Target, ribonuclease VapC from Betaproteobacteria: MGTSGKRPPSPRTRKTTAVARLWGGLRDGDLVVVDAAPLIYLLDDHPEFAPAFVGLFDLQADGKVQIAISTIAMAEVLAGPFKHGKDVLAKRYEKELANFEVVPVSQEIAVTAARLRASTGLRLPDAIQAATTLEVGAVALVTHDRDFSRLAGLRVILGEPGQHEARN

Starting binder, an 80-residue minibinder: DDDEEEEIQEYVNEINERIEEFYSNIDEMSLEDLKDFRDWAEENVDELADFDIDSETRRRLGYAFLKVEEKIKLREQAER

Here is the predicted structure of the unmutated complex.
């Protein structure tokens, strides 16, 4: 039996919650996982791409949303500073990233990532990001990588251009 | 608020019941039944994003969706 014979009344539609909408359509108290690229844009103050994500980080700083990051994303963020011999910068970035919930790659996440990679063809680091999002029960994965848009069953937020600039 | 909370809890209860039924029956489900569950799960993942639902329910539904997608793919491969 694939579906119930009678569906209960639906919860309220998105229209009734429009007043509570925040950056990316998030609600107060939502948890998201953030990929390495938005983190790099924020930490480097990237002039072109940081504006698309700054609204999210402002909400996190205000305590309105929660951000989790995989240790894979942390590794990706820190690789740049280490590559350029900037150990002091790398330590500062690590400290700033530790203000988020840092999620190690557990056995459960690794197994889930393997399943995702087998079914979707995602590269392993990307599969780990998606698996982390599922494992922590986040409402969405925040990324700049359009390859994640192929995932059915996982909400992906690619950024919201102009939100920071359109102050009312 | 109390009305919204009751509606959300009723919805969560039905999601969890449907997921439990899926796992209990997965090996006996036809390909069409699997696809029906996949479509239901996908619709409800989108709907869950708009409600204040606990993270464990989101996690369970996400895993169920992944599982049914895997099962469908294997069944379709076996038909070749």
């Amino acid at each position: 039996m694939g579906t119930s014979g009678k569906r209960p009344p639906s919860p309220r539609t998105r229209k009734t919650t429009a007043v509570a909408r925040l950056w990316g359509g998030l609600r107060d108290g939502d948890l998201v996982v953030v990929d390495a690229a938005p983190l790099i844009y924020l930490l480097d103050d990237h002039p072109e791409f940081a504006p698309a994500f700054v609204g999210l980080f402002d909400l996190q700083a205000d305590g309105k949303v929660q951000i989790a990051i995989s240790t894979i994303a942390m590794a990706e963020v820190l690789a740049g500073p280490f590559k350029h011999g900037k150990d002091v910068l790398a330590k500062r970035y690590e400290k700033e990233l530790a203000n988020f919930e840092v999620v190690p790659v557990s056995q459960e996440i690794a197994v889930t990532a393997a399943r995702l990679r087998a079914s979707t063809g995602l590269r392993l680091p990307d599969a780990i990001q998606a698996a982390t999002t599922l494992e922590v029960g986040a409402v969405a994965l925040v990324t700049h990588d359009r390859d994640f848009s192929r995932l059915a069953g996982l909400r992906v937020i690619l950024g919201e251009p102009g939100q920071h600039e359109a102050r009312n | 608020d109390d009305d919204e909370e009751e509606e959300i809890q009723e919805y969560v209860n039905e999601i969890n019941e449907r997921i439990e039924e899926f796992y209990s029956n997965i090996d006996e489900m036809s390909l069409e039944d699997l696809k029906d569950f996949r479509d239901w799960a996908e619709e409800n993942v989108d709907e869950l994003a708009d409600f204040d639902i606990d993270s464990e329910t989101r996690r369970r539904l996400g895993y169920a969706f992944l599982k049914v997608e895997e099962k469908i793919k294997l069944r379709e491969q076996a038909e070749r």

The binder's third helix began against the target's helical residues Thr112, Arg115, Leu116, Ser119 and Glu135, and its loop residues Gly137, Val139, Ala152 and Gly153. The second helix and the following loop reached target Arg7, Pro11 and Arg27. All structures and binding effects described here were computed, and none was measured.

Trial 1, F65K, underperformed the starting design in silico. Binder Phe65 had rested against target Ala152 and Gly153, whereas the lysine variant could not be placed reliably. That small, uncharged patch probably offered little to a flexible, charged side chain.

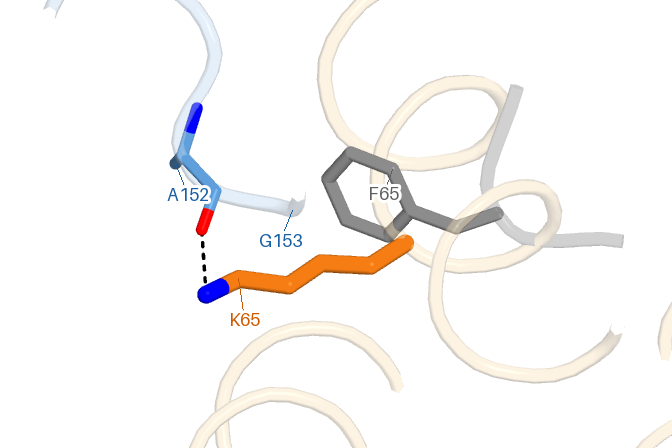
F65K near target Ala152 and Gly153, with the old side chain gray, the new one orange and target residues blue. These views use one predicted model apiece and draw its polar contacts as dashes; the description keeps to bonds found in a majority of the models.

In trial 2, F65H strengthened the modelled interaction and became the running best. The binder shifted, and His65 kept the contact with target Gly153 but not Ala152. Like phenylalanine, histidine can lay a flat ring against exposed backbone, though the contacts did not explain why it did better.

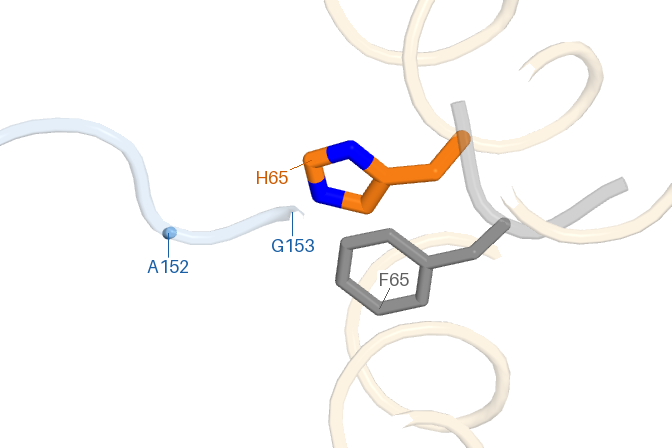
F65H beside target Ala152 and Gly153.

Trial 3, R59K+K73Q, was predicted to be helpful and was carried forward. Binder Arg59 had formed salt bridges with target Glu108 and Glu135; in an adjusted pose, Lys59 kept the one to Glu135. Gln73 preserved the hydrogen bond to target Ser119's backbone and added packing there. Removing a positive charge on this side of target Arg115 may have helped, but neither substitution was tested alone.

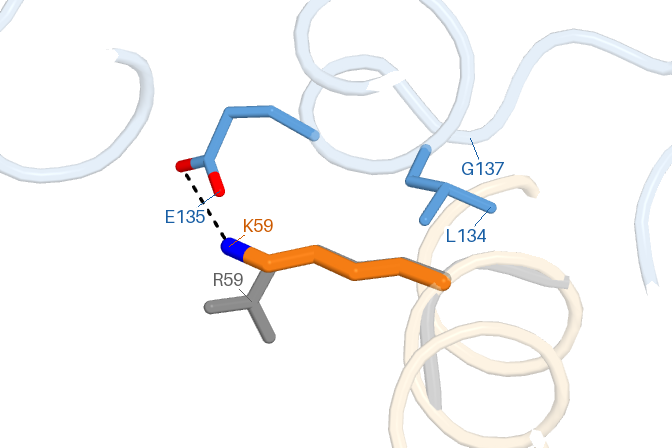
R59K near target Leu134, Glu135 and Gly137, with the old binder laid onto the new pose.

With S55G+K67A in trial 4, the modelled interaction grew stronger again, giving a new running best. Binder Ser55 had sat against target Gly137, which Gly55 only grazed. Position 67 hardly met target Arg115 before or after, but alanine removed a potentially repulsive charge. The binder also moved, bringing its Ile8 and Tyr11 against target Pro11 and its Glu14 against target Pro8, so the gain had several possible sources.

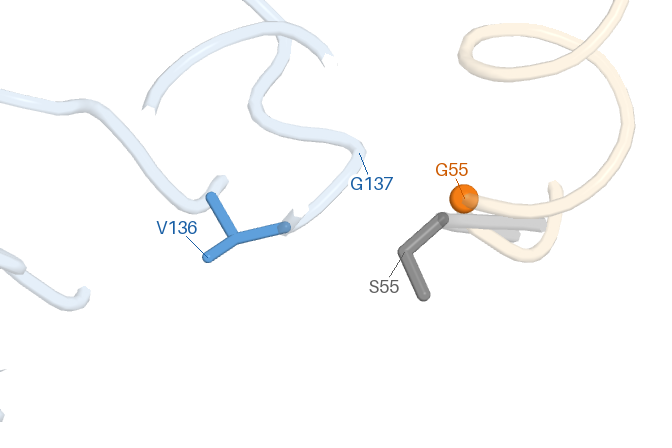
S55G beside target Val136 and Gly137.

Trial 5, E42D+E47R, underperformed the running best in silico. Binder Asp42 traded packing against target Ala152 for a salt bridge with target Arg150. Glu47 had made a hydrogen bond to target Ser10 and a salt bridge with target Arg12, while Arg47 only lay against target Pro8. The binder shifted and its first helix lost the proline contacts. The new salt bridge apparently did not offset these losses.

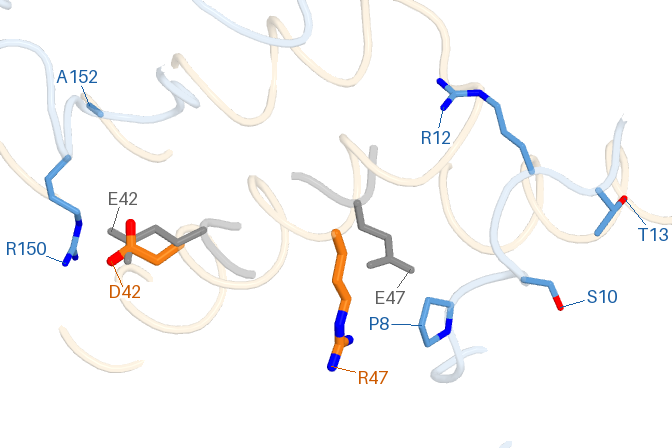
E42D+E47R with target Pro8, Ser10, Arg12, Arg150 and Ala152.

R18V+L66I, in trial 6, was predicted to be very harmful. Binder Arg18 had hydrogen-bonded to the backbone of target Ser4, whereas Val18 only brushed target Pro8. Ile66 still met target Arg115 and Leu116, as leucine had. Binder Glu47 gained a contact with target Pro11, but Ile8 lost its own, and binder His65 lost one it had by then made with target Ala152. Either the missing hydrogen bond or isoleucine's branching near the helix backbone could have been responsible.

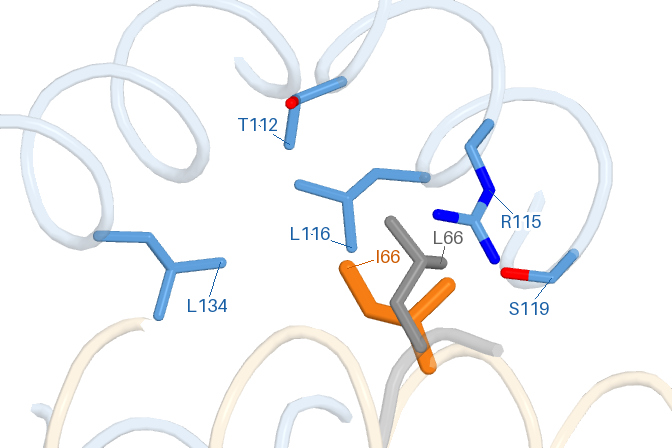
L66I among target Thr112, Arg115, Leu116, Ser119 and Leu134.

The modelled interaction became much weaker with K59Y in trial 7. Binder Lys59 had lain along target Glu135 and paired with its charge; with tyrosine, no dependable binding arrangement emerged. A bulky neutral ring could not replace that salt bridge, which probably helped to position the helix.

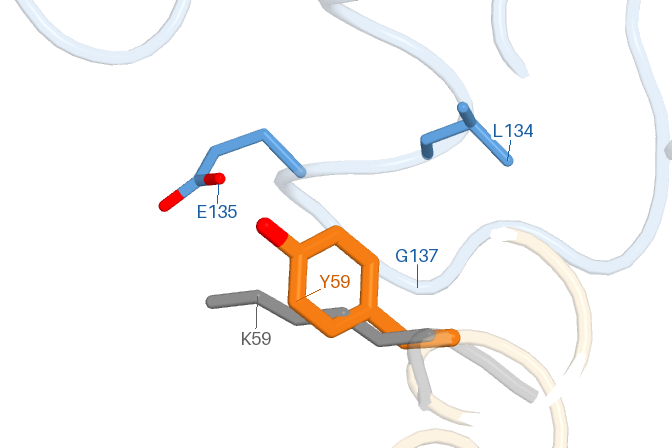
K59Y near target Leu134, Glu135 and Gly137, with the variant laid onto the earlier pose.

Trial 8, E47D+R58Y, was predicted to be harmful. Binder Asp47 kept glutamate's contacts with target Ser10 and Arg12. Arg58 had hydrogen-bonded to target Gly137's backbone and touched Ala138 and Val139; Tyr58 still touched Val139 but bonded to the backbone of target Val139 and Arg155 instead. Binder Ala49 also lost contact with target Val139. The rearrangement around this loop was a plausible cause, though the shorter acid could not be excluded.

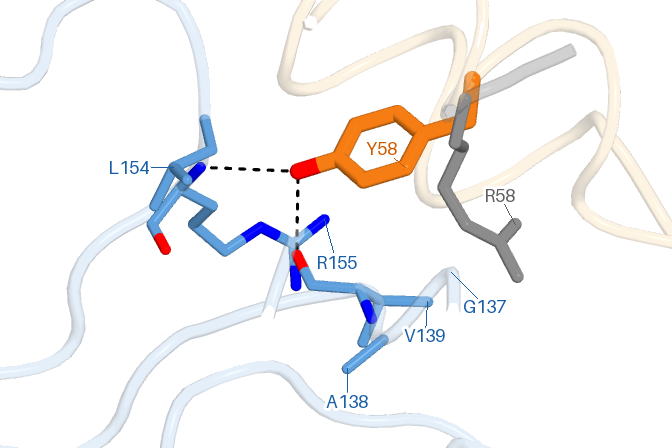
R58Y beside target Gly137, Ala138, Val139, Leu154 and Arg155.

In trial 9, L66Q underperformed by a wide margin in silico. Binder Leu66 had nestled against target Arg115 and Leu116. Glutamine kept only the Arg115 contact, and binder Glu70 stopped packing against that arginine. This single substitution suggested that a nonpolar side chain was needed to cover target Leu116.

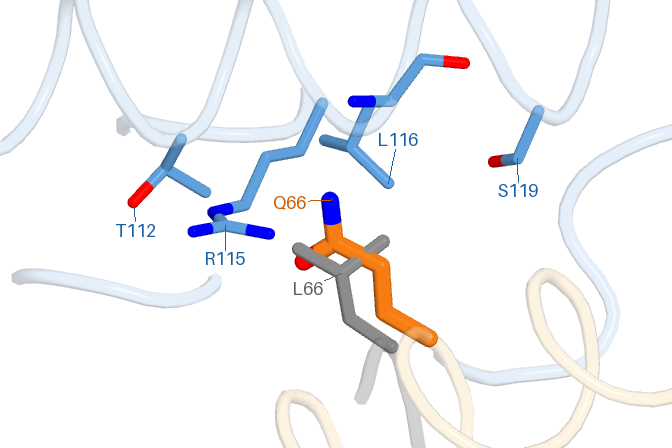
L66Q near target Thr112, Arg115, Leu116 and Ser119.

Trial 10, D39Q+E47R+R58W, outperformed the running best in silico and replaced it. Binder position 39 had no lasting target contact in either form. Arg47 again gave up target Ser10 and Arg12 for Pro8, and the first helix again lost its proline contacts as the binder moved. Trp58 exchanged arginine's backbone hydrogen bond for packing across target Gly137 and Val139, while binder Ala49 gained target Arg155. The broad indole ring may have suited this loop, although no variant isolated it. The contacts lost here and in trial 5 were evidently dispensable in this combination.

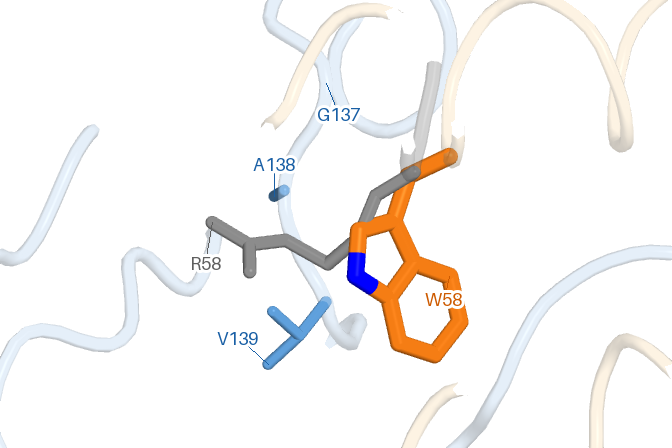
R58W beside target Gly137, Ala138 and Val139.

D52P, in trial 11, was predicted to be harmless but brought no gain, so it was not kept. Aspartate and proline in this binder loop both only skimmed target Arg27, consistent with a position at the edge of the interface.

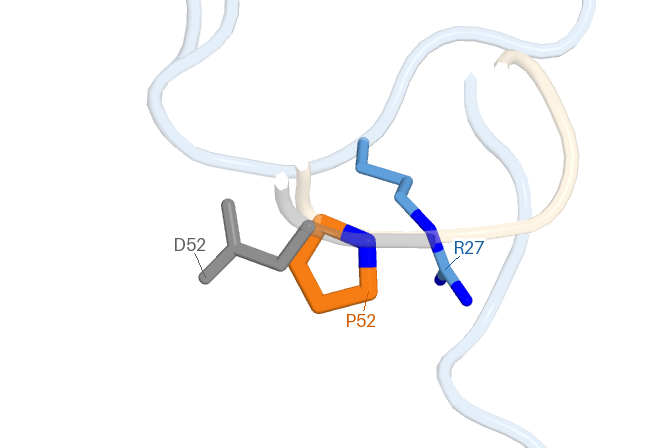
D52P near target Arg27.

The modelled interaction got stronger with Y63L in trial 12, which became the running best. Binder Tyr63 had hydrogen-bonded to target Thr112 and Glu135 and touched Thr112 and Leu134. After the binder resettled, Leu63 retained only the Leu134 contact. A compact hydrophobic fit seemed to be worth more here than the hydroxyl's hydrogen bonds, which water could also have supplied.

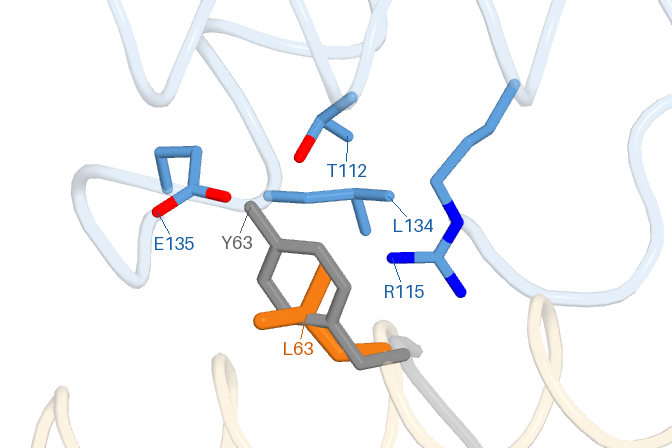
Y63L among target Thr112, Arg115, Leu134 and Glu135.

Trial 13, E4N+D52H, left the modelled interaction essentially unchanged and was set aside. Binder Asn4 lost glutamate's faint contact with target Thr16. In a shifted pose, His52 lay more fully against target Arg27 than aspartate had, without any net benefit.

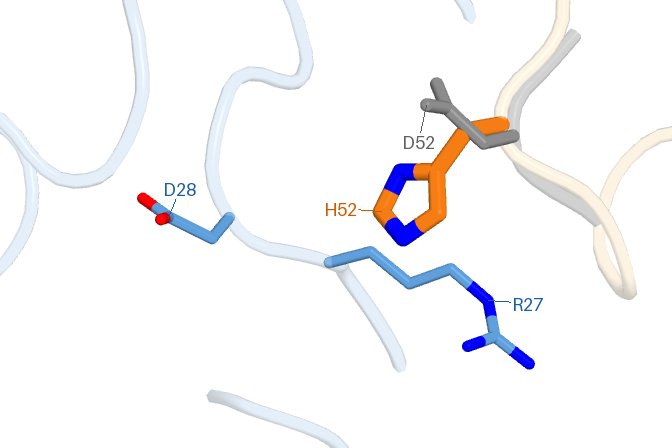
D52H near target Arg27 and Asp28.

In trial 14, D52R+L63V weakened the modelled interaction. Binder Arg52 made only glancing contact with target Arg27 and Asp28. The binder moved, and Val63 lost leucine's contact with target Leu134, merely brushing Arg115 and Glu135. Valine was probably too short, although placing a positive charge near target Arg27 may also have contributed.

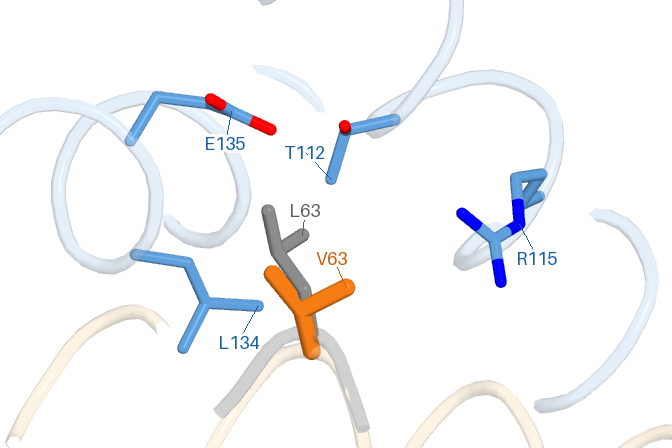
L63V among target Thr112, Arg115, Leu134 and Glu135.

Trial 15, V45I+K59V, fell far short of the running best in silico. Binder Val45 had fitted against target Gly153 and Leu154, and Lys59 had paired with target Glu135. The variant had no reliable placement. Loss of the positive charge echoed trial 7, but crowding by the larger Ile45 remained possible.

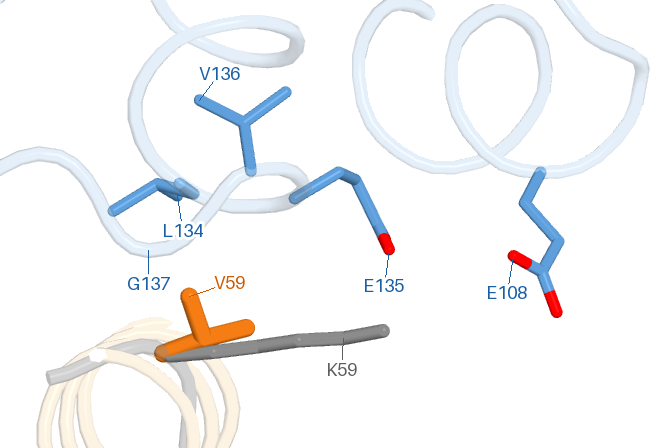
K59V near target Glu108, Leu134, Glu135 and Gly137, with the variant laid onto the earlier pose.

L48M+D52P was predicted to be helpful in trial 16, and both substitutions were kept. Neither leucine nor methionine at binder position 48 held a consistent target contact, and Pro52, like aspartate, only grazed target Arg27. D52P alone had been neutral in an earlier background, which hinted at a role for Met48 or the combination. The contacts did not explain the gain.

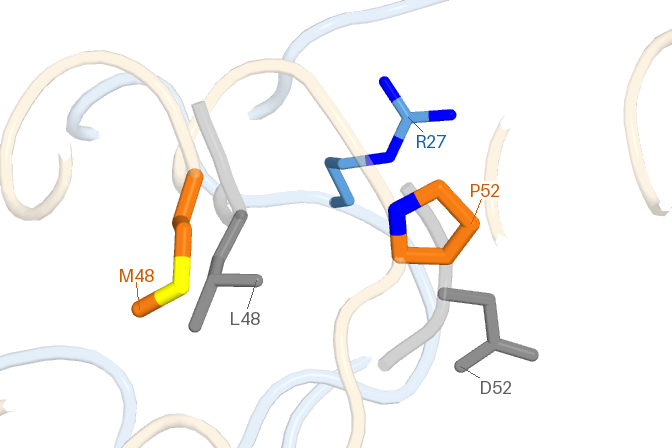
L48M+D52P with target Arg27.

Trial 17, K59N+E70W, made the modelled interaction far weaker. Binder Lys59 had been bridging target Glu108 and Glu135, and Glu70 had been paired with target Arg115. Both replacements were neutral, and the variant could not be positioned with confidence. Losing charge pairs at separate points along the helix was the likely cause, though their shares could not be separated.

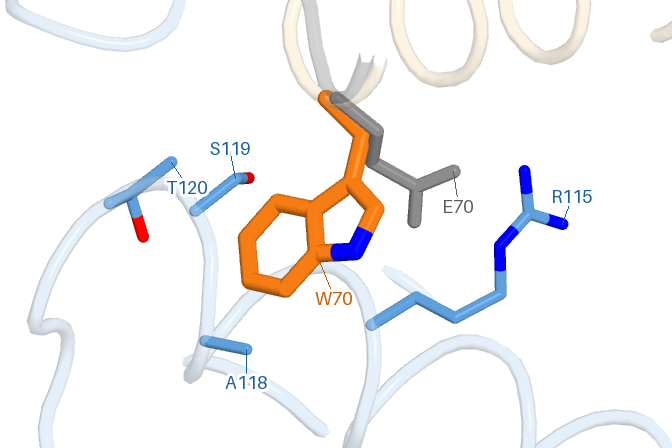
E70W near target Arg115, Ala118, Ser119 and Thr120, with the variant laid onto the earlier pose.

In trial 18, E70K was predicted to be strongly harmful. Binder Glu70 had both lain against target Arg115 and formed a salt bridge with it. Lys70 did neither, only brushing target Ala118 and Ser119, and binder Val45 lost contact with target Leu154. The charge reversal probably turned an attraction into a repulsion.

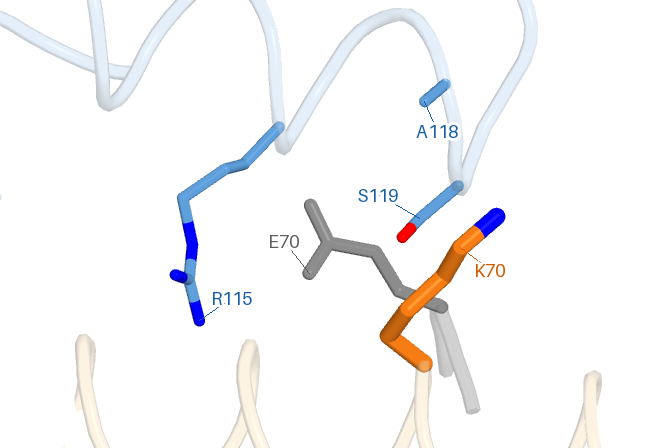
E70K near target Arg115, Ala118 and Ser119.

The best design overall came from trial 16 and carried D39Q+E47R+L48M+D52P+S55G+R58W+R59K+Y63L+F65H+K67A+K73Q. It far outperformed the starting design in silico, with a confidently predicted interface.

Final binder: DDDEEEEIQEYVNEINERIEEFYSNIDEMSLEDLKDFRQWAEENVDRMADFPIDGETWKRLGLAHLAVEEKIQLREQAER

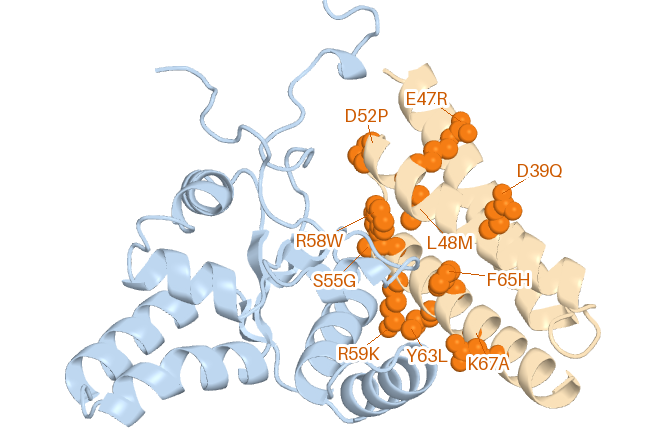
The final complex, with the target pale blue, the binder pale orange and side chains that differ from the start as orange spheres.

The predictions favored a third helix with complementary charges on either side of a hydrophobic center. Binder position 59 called for a positive side chain facing target Glu108 and Glu135, and position 70 for an acid facing target Arg115. Between them, leucine suited position 63, against target Leu134, and position 66, against target Arg115 and Leu116. Flat rings fitted the target's loops: His65 over Ala152 and Gly153 and, with less direct evidence, Trp58 over Gly137 and Val139.

Supporting contacts, not tested individually, came from binder Gln73 at target Ser119 and from the second helix. There, binder Glu42 met target Ala152, Val45 met target Gly153 through Arg155, and Ala49 and Asp50 engaged target Arg21, Arg27 and Arg155 between them. Binder position 52 tolerated several side chains, and the first helix's contacts with the target's prolines could be given up.

The predictions argued against neutral residues at binder position 59, lysine at 65 or 70, and glutamine at 66. They also cautioned against valine at 63, isoleucine at 45 or 66 and tyrosine at 58, though each of those was seen only alongside another substitution.